A binder for this phage tail terminator family protein from Cytobacillus faces a mixed surface, where exposed strands and their neighbouring loops and helices set greasy side chains beside charged ones. Covering the first kind means finding a way to live with the second.

The target sequence: MITYKDIKLAINSKLINKFNIEVNSNDVKEGFIRPSFFVSLDNIAPSSTVDQVEKSLTVRINYFPTDKDNFSLELLDIQEQLENLFNLKLEVLDRLINIDEVNALTTDGVLEFSFDISFYDGKEEIDYPLMHELDYEKG

The starting binder, a helical miniprotein of 73 residues: SFEDMKEYAREFLKRFGINLSDEEIEDLVSENLDEYAEKMGLDRDSNDYDEWLLYDSLMRYLIKYVLRVMRNQ

Co-folded model of the target and the binder:
């Protein structure tokens, strides 16, 4: 069973381990810290089929660079590293989840890196034939 | 709570040097709540909101606001 919190924590951990940079800082007393990451979840769709609970969402990672006025090379470097870090699979609680639709965009000196994931998450009990989970391929 | 979200939003924006009036903060938080409820298929008056996800949505909305302010500078 994978929760939305588990997903966000896994992503935060990968970013911290790779970059040792602040992620989603709650320390409002210290002001804004550069560089930093902010991780959010978007387009959350808790069920997309009648037969199974399929969860899908977009992971959004915003990176605020070290220098707010001189960032172009840094953002390209960070983008490349993110592409390598979130390549094809995301590990969450010993599961590997497919990563799709990787996108990167720099807007006003901030990198917006995003990708989609989808996975089947367990209900407490299986009430229908989940053996089709391995054979559930649409498109 | 709504008041907790307003405080979160005010402190978030302060970290970026953005100080909004209480009314402006309230408008931002309300806008995010309305959008979240619509996307999640919830009644706007529902108590079924996942508070953790709602704060995640608010942070994303606030980042979009920060980017808009930065663009106008």
């Amino acid at each position: 069973m994978i929760t939305y919190k588990d997903i966000k924590l896994a992503i935060n951990s990968k970013l911290i381990n790779k970059f040792n940079i602040e992620v989603n800082s709650n320390d409002v007393k210290e002001g804004f810290i550069r560089p930093s990451f902010f991780v959010s979840l978007d387009n959350i769709a808790p069920s997309s089929t009648v037969d199974q609970v399929e969860k899908s969402l977009t992971v959004r990672i915003n990176y605020f660079p070290t220098d707010k006025d001189n960032f172009s090379l840094e953002l390209l470097d960070i983008q490349e590293q993110l592409e390598n870090l979130f390549n094809l699979k995301l590990e969450v609680l010993d599961r590997l989840i497919n990563i799709d639709e990787v996108n990167a965009l720099t807007t006003d000196g901030v990198l917006e890196f995003s990708f989609d994931i989808s996975f089947y998450d367990g209900k407490e009990e299986i009430d229908y034939p989940l053996m089709h989970e391995l054979d559930y391929e649409k498109g | 709570s709504f008041e907790d979200m307003k405080e979160y939003a005010r402190e978030f924006l302060k970290r970026f040097g953005i100080n909004l009036s209480d009314e402006e903060i309230e408008d931002l938080v309300s806008e995010n709540l309305d959008e979240y409820a619509e996307k999640m298929g919830l009644d706007r008056d529902s108590n079924d909101y996942d508070e953790w996800l709602l704060y995640d949505s608010l942070m994303r909305y606030l980042i979009k606001y920060v980017l808009r302010v930065m663009r106008n500078q």

All structures and binding outcomes here are computed, and none has been measured. Every mutation is in the binder, and each candidate is compared with the parent sequence, the best design so far.

## Glutamine at 59

M59, in the binder's third helix, rests against the target's N24, F38 and S40. What does M59Q do to the strength of the complex?

It is predicted to weaken it. Glutamine keeps F38 and hydrogen bonds to the target's V39 backbone, but loses N24 and S40. That bond apparently cannot replace methionine's packing.

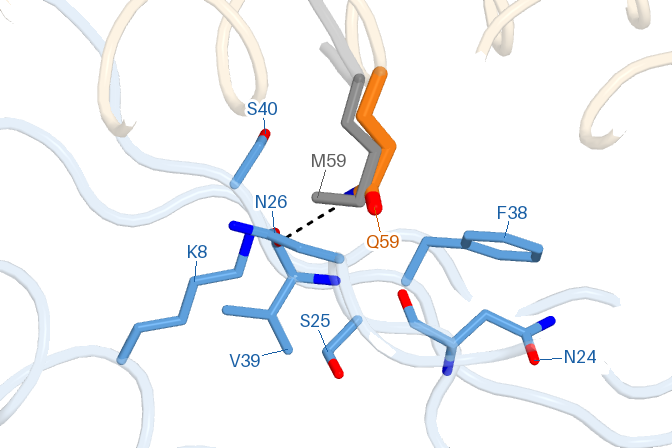
M59Q near the target's N24, F38, V39 and S40, with the old side chain gray, the new one orange and target residues blue. These views use one predicted model apiece and draw its polar contacts as dashes; the text counts only contacts that most of the models share.

## Leucine at 16

F16, in the first helix, meets the target's F32, F38 and F64. How does F16L alter the way the binder recognises the target?

Predicted recognition worsens sharply, and no reliable pose emerges. Leucine is greasy too, but probably too small to span this aromatic cluster.

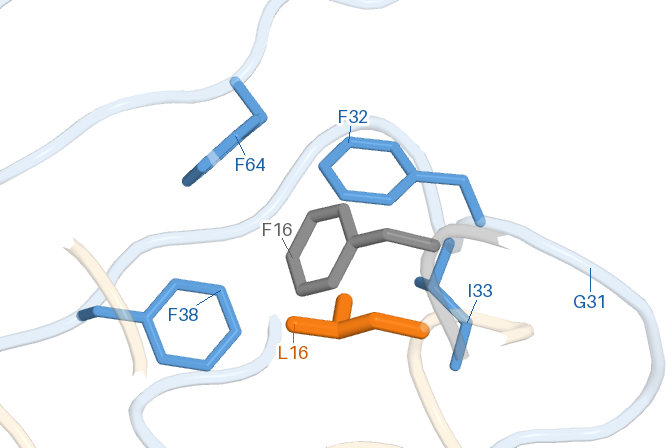
F16L beside the target's F32, F38 and F64.

## Glutamates at 12 and 53

The binder's F12 touches the target's F38, and its L53 touches the target's Y4. Does the F12E, L53E variant hold on as well as before?

No, its predicted hold is far poorer, and its placement uncertain. Charges against aromatic rings are likely costly, though neither mutation can be singled out.

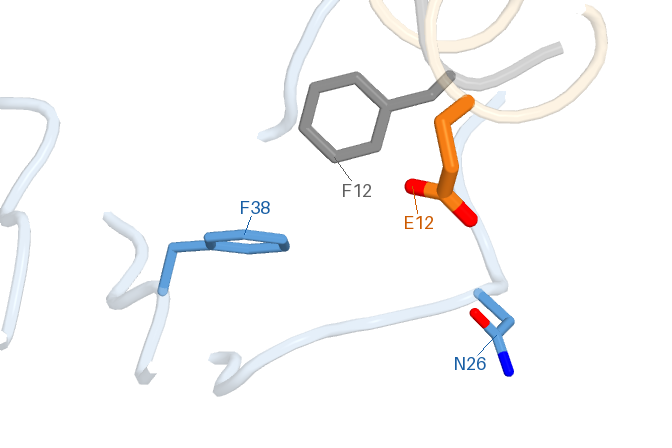
F12E, one of the pair, near the target's N26 and F38.

## Glutamine at 56

D56, in the third helix, forms a salt bridge with the target's K8, touches S40 and L41, and hydrogen bonds to the L41 backbone. What does D56Q do to the complex?

The model weakens it greatly and finds no convincing arrangement. A longer, neutral side chain forfeits the salt bridge and may misplace the hydrogen bond.

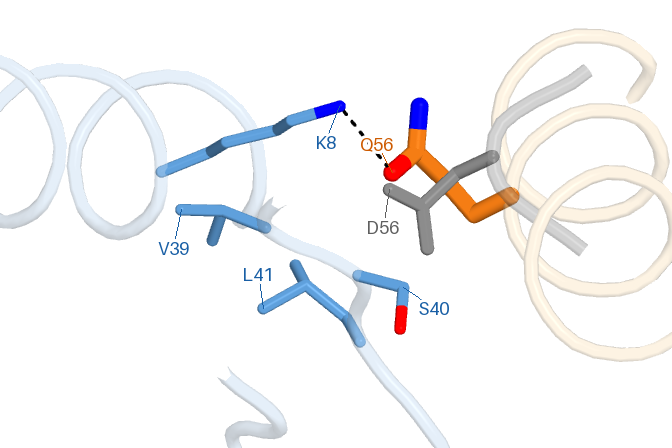
D56Q among the target's K8, S40 and L41.

## Lysine at 60

The binder's R60 lies against the target's S40 and D42, forming a salt bridge with the latter. How does R60K alter recognition?

It becomes much worse in the prediction, with no dependable pose. Charge alone seems insufficient, perhaps because lysine lacks arginine's broad, flat, hydrogen-bonding tip.

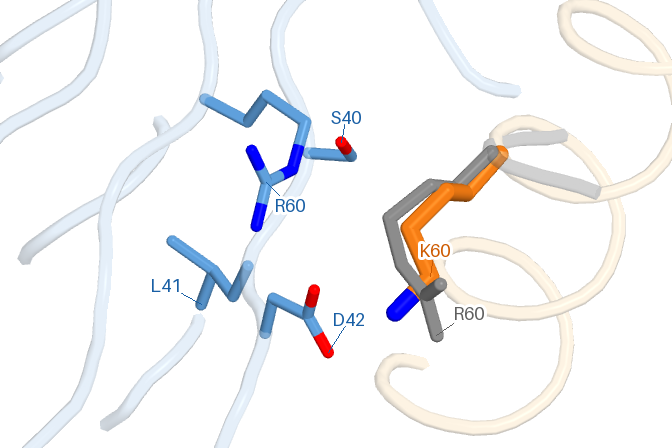
R60K beside the target's S40 and D42.

## Lysine at 11, methionine at 60

E11, in the first helix, has no steady target contact, while the binder's R60 pairs with the target's D42. Does the E11K, R60M variant hold on as well?

No, it is expected to hold less well, and its position is unresolved. Losing arginine's polar tip is a plausible cause, but the two mutations arrive together.

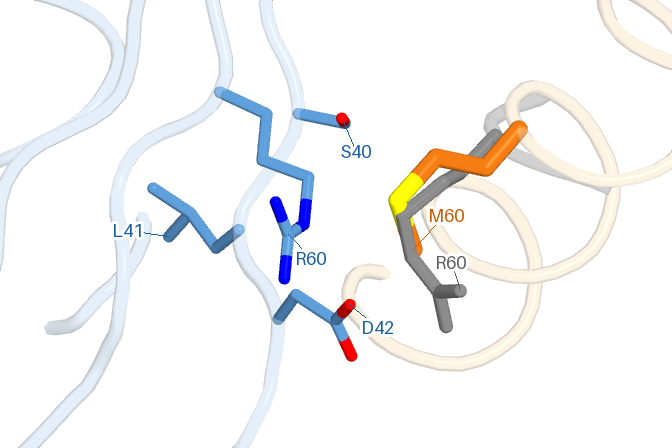
R60M, one of the pair, near the target's S40 and D42.

## Tyrosine at 67

L67, late in the third helix, leans on the target's V110. What does L67Y do to the strength of the complex?

Predicted strength falls steeply, leaving no trustworthy pose. A wide, rigid ring may not fit here.

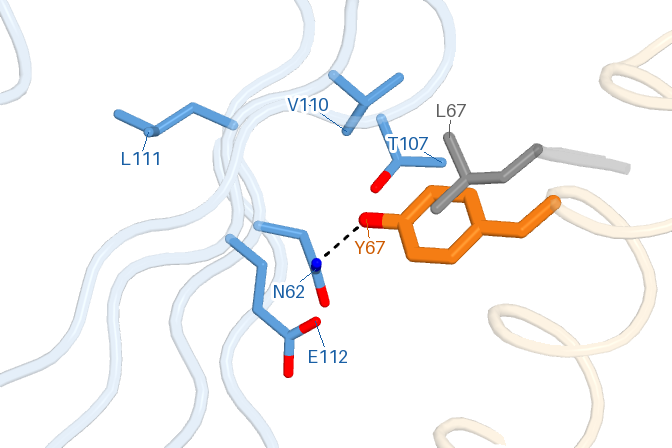
L67Y near the target's N62, V110 and E112.

## Tyrosine at 60

The binder's R60 still contacts the target's S40 and D42. How does R60Y alter recognition?

Predicted recognition is about the same, so the parent sequence stays. Tyrosine gives up D42, keeps S40 and hydrogen bonds to the target's own R60 and E112, while the binder's D56 stops packing against the target's L41. A flat group with a polar end may be what arginine and tyrosine offer over lysine and methionine.

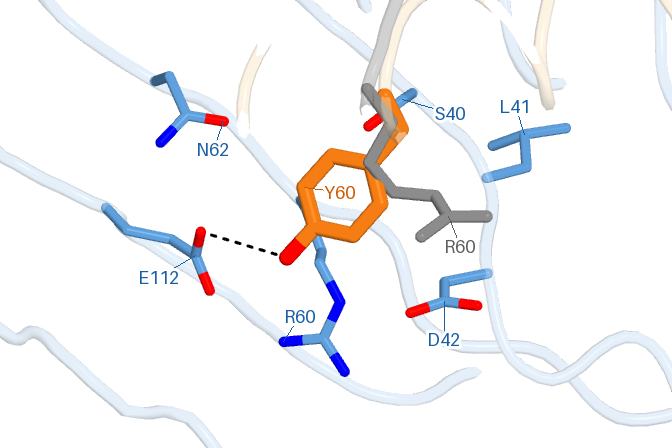
R60Y among the target's S40, D42, R60 and E112.

## Histidine at 59

Back at M59, the contacts are the target's N24, F38 and S40. Does the M59H variant keep its hold?

No, the computed hold is far weaker, with no clear docking position. Taken with glutamine, this suggests a preference for a flexible, nonpolar side chain.

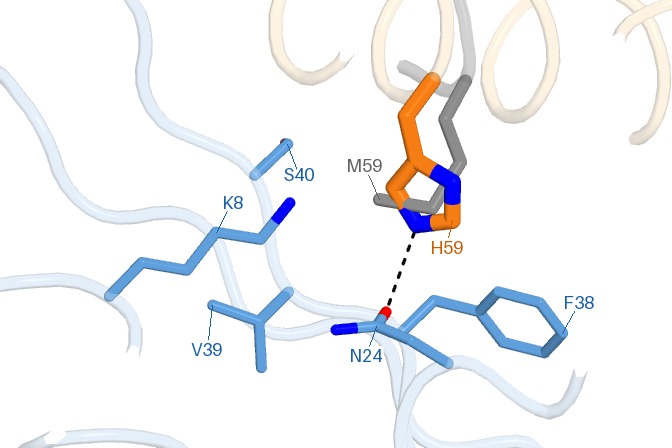
M59H near the target's N24, F38 and S40.

## Serine at 63

I63, in the third helix, sits against the target's F38, N62 and F64. What does I63S do to the complex?

It weakens it severely in the model, which cannot settle on a pose. Small, polar serine probably leaves the two rings poorly covered.

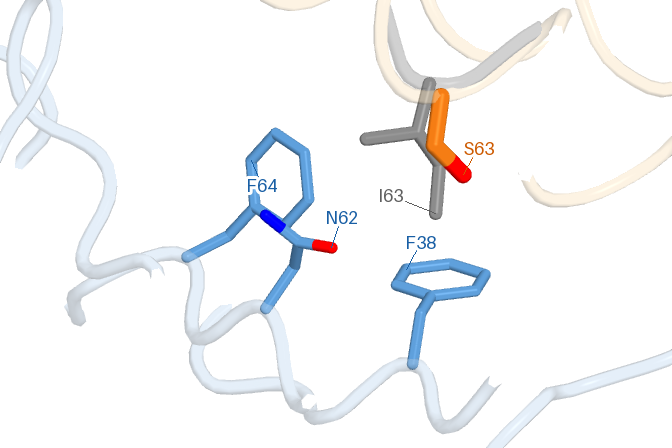
I63S, laid onto the parent's pose, beside the target's F38, N62 and F64.

## Leucine at 56

D56 links the target's K8 to its L41 backbone. How does D56L alter recognition?

Modelled recognition is far worse, again without a credible pose. Leucine can make neither polar bond, so both substitutions point to a need for a short, acidic side chain.

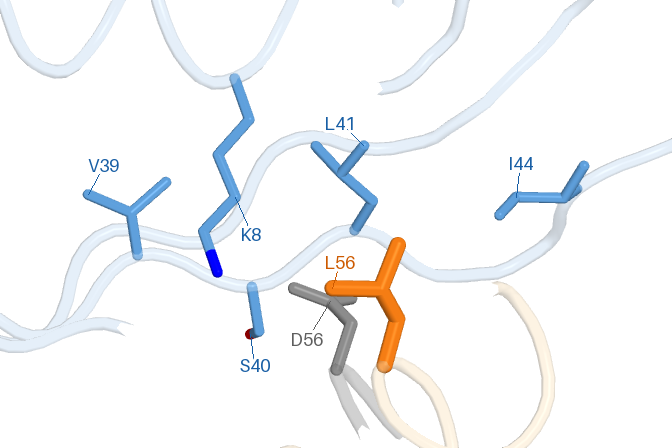
D56L among the target's K8, S40 and L41.

## Lysine at 67

L67 touches only V110 on the target. Does the L67K variant hold on as well?

Yes, and the prediction is even better, making this the new parent sequence. Lysine keeps V110 and adds a hydrogen bond to the target's N62 and a salt bridge with its E112. The binder's R60 also gains a hydrogen bond to the target's L41 backbone. Unlike tyrosine, a slender chain can presumably lie along the valine and reach polar partners beyond.

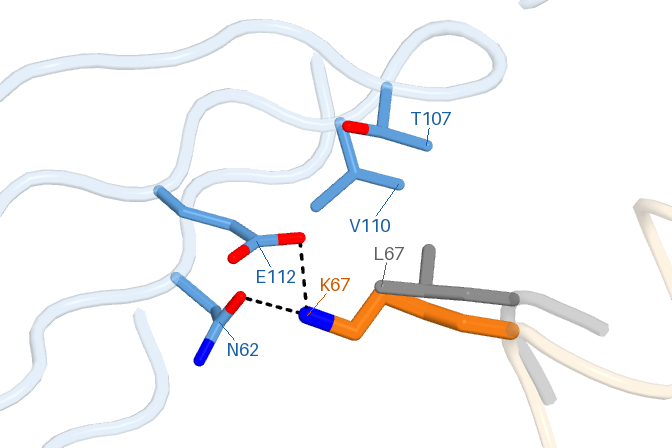
L67K with the target's N62, V110 and E112.

## Asparagine at 30

S30, in the second helix, makes no steady contact with the target. What does S30N do to the complex?

It is predicted to strengthen it, and the mutation joins L67K in the parent sequence. Asparagine has no steady contact either. Elsewhere, the binder's V66 picks up the target's F64, and a marginal contact between its E11 and the target's V28 disappears. These shifts do not clearly explain the gain.

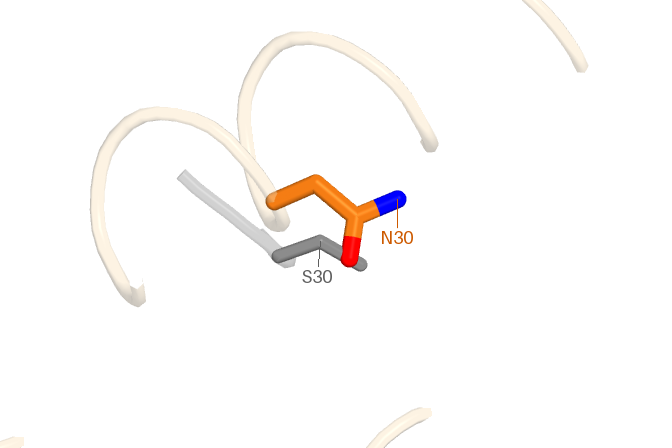
S30N, with no target residue close enough to draw.

## Lysine at 11, isoleucine at 52

E11 has no steady partner, while W52, in the third helix, covers the target's Y4, K5, K8 and L41. How do E11K and W52I together alter recognition?

Predicted recognition improves greatly, and both are carried forward. K11 rests on the target's V28, and I52 keeps only Y4 and K5. The binder's F12 and R15 gain hydrogen bonds involving backbone atoms with the target's N26 and F32, respectively, and its D50 reaches the target's Y4. The M59 contact with the target's S40, the V66 contact with its F64 and the K67 bond to its N62 are lost. Less bulk may let the binder settle differently, but neither mutation can take the credit alone.

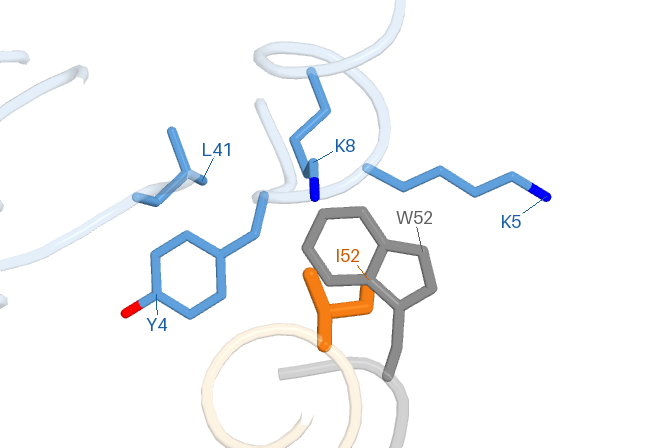
W52I, one of the pair, near the target's Y4, K5, K8 and L41.

## Tyrosine at 52

I52 now touches the target's Y4 and K5. Does the I52Y variant hold on as well?

No, its predicted hold is weaker. Tyrosine keeps only K5, and the new hydrogen bonds to the target's N26 and F32 vanish. This fits the idea that a large ring here shifts the binder's seating.

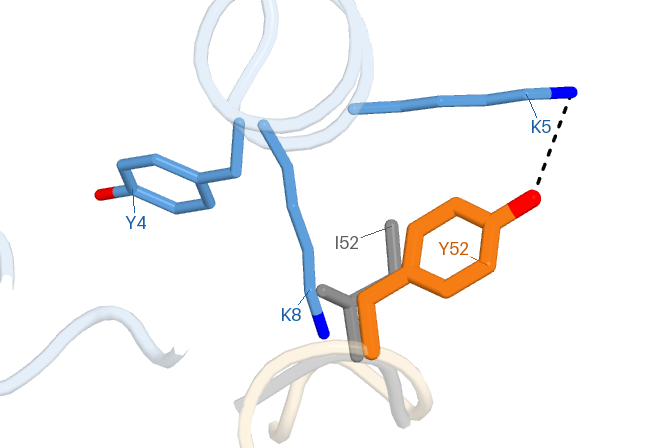
I52Y beside the target's Y4, K5 and K8.

## Threonine at 63

I63 still meets the target's F38, N62 and F64. What does I63T do to the complex?

The model says it weakens it. Threonine retains only F64. The binder's M59 regains the target's S40, but its I52 loses the target's Y4. As with serine, too little nonpolar bulk is the likely reason.

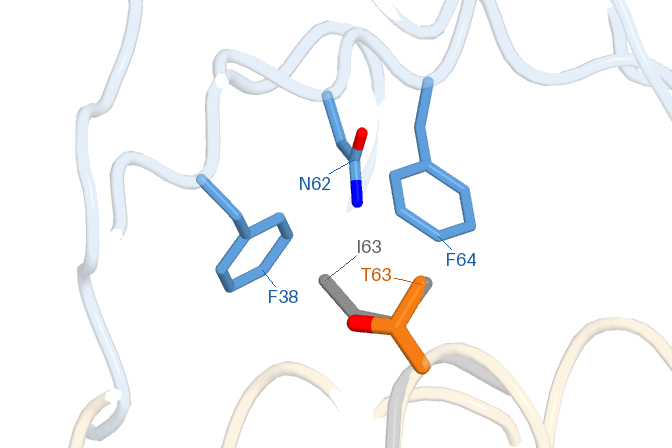
I63T beside the target's F38, N62 and F64.

## What this target wants

The best design carries E11K, S30N, W52I and L67K, and is predicted to bind far better than the start, with a confidently modelled interface: SFEDMKEYARKFLKRFGINLSDEEIEDLVNENLDEYAEKMGLDRDSNDYDEILLYDSLMRYLIKYVKRVMRNQ

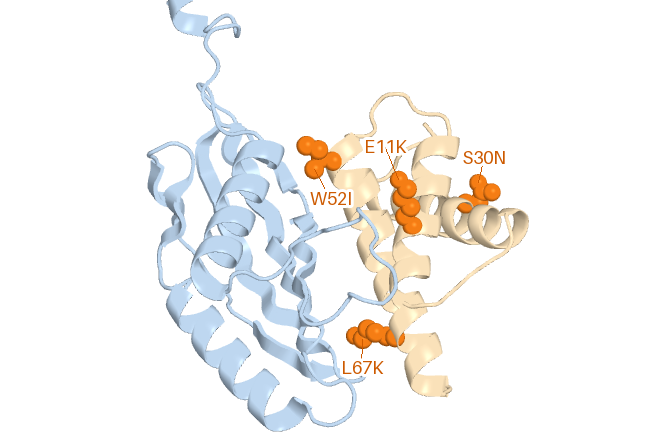
The final complex, with the target pale blue, the binder pale orange and the changed side chains as orange spheres.

The predictions favor a nonpolar core around the target's F38: phenylalanine at binder position 16, methionine at 59 and isoleucine at 63, joined by F12. Beside it, they favor aspartate at 56 for the target's K8 and L41 backbone, and arginine at 60 for its S40 and D42, with tyrosine a comparable alternative on the parent tested.

At the edges, isoleucine at 52 and leucine at 53 cover the target's Y4, while the binder's K11 and R15 meet the loop around the target's V28. Position 67 favors lysine, though its polar partners vary: in the final model it lies along the target's V110 and hydrogen bonds to T107.

The predictions argue against shrinking the core or making it polar, replacing D56, treating lysine as equivalent to arginine at 60, placing tyrosine at 52 or 67, and putting glutamates at both 12 and 53.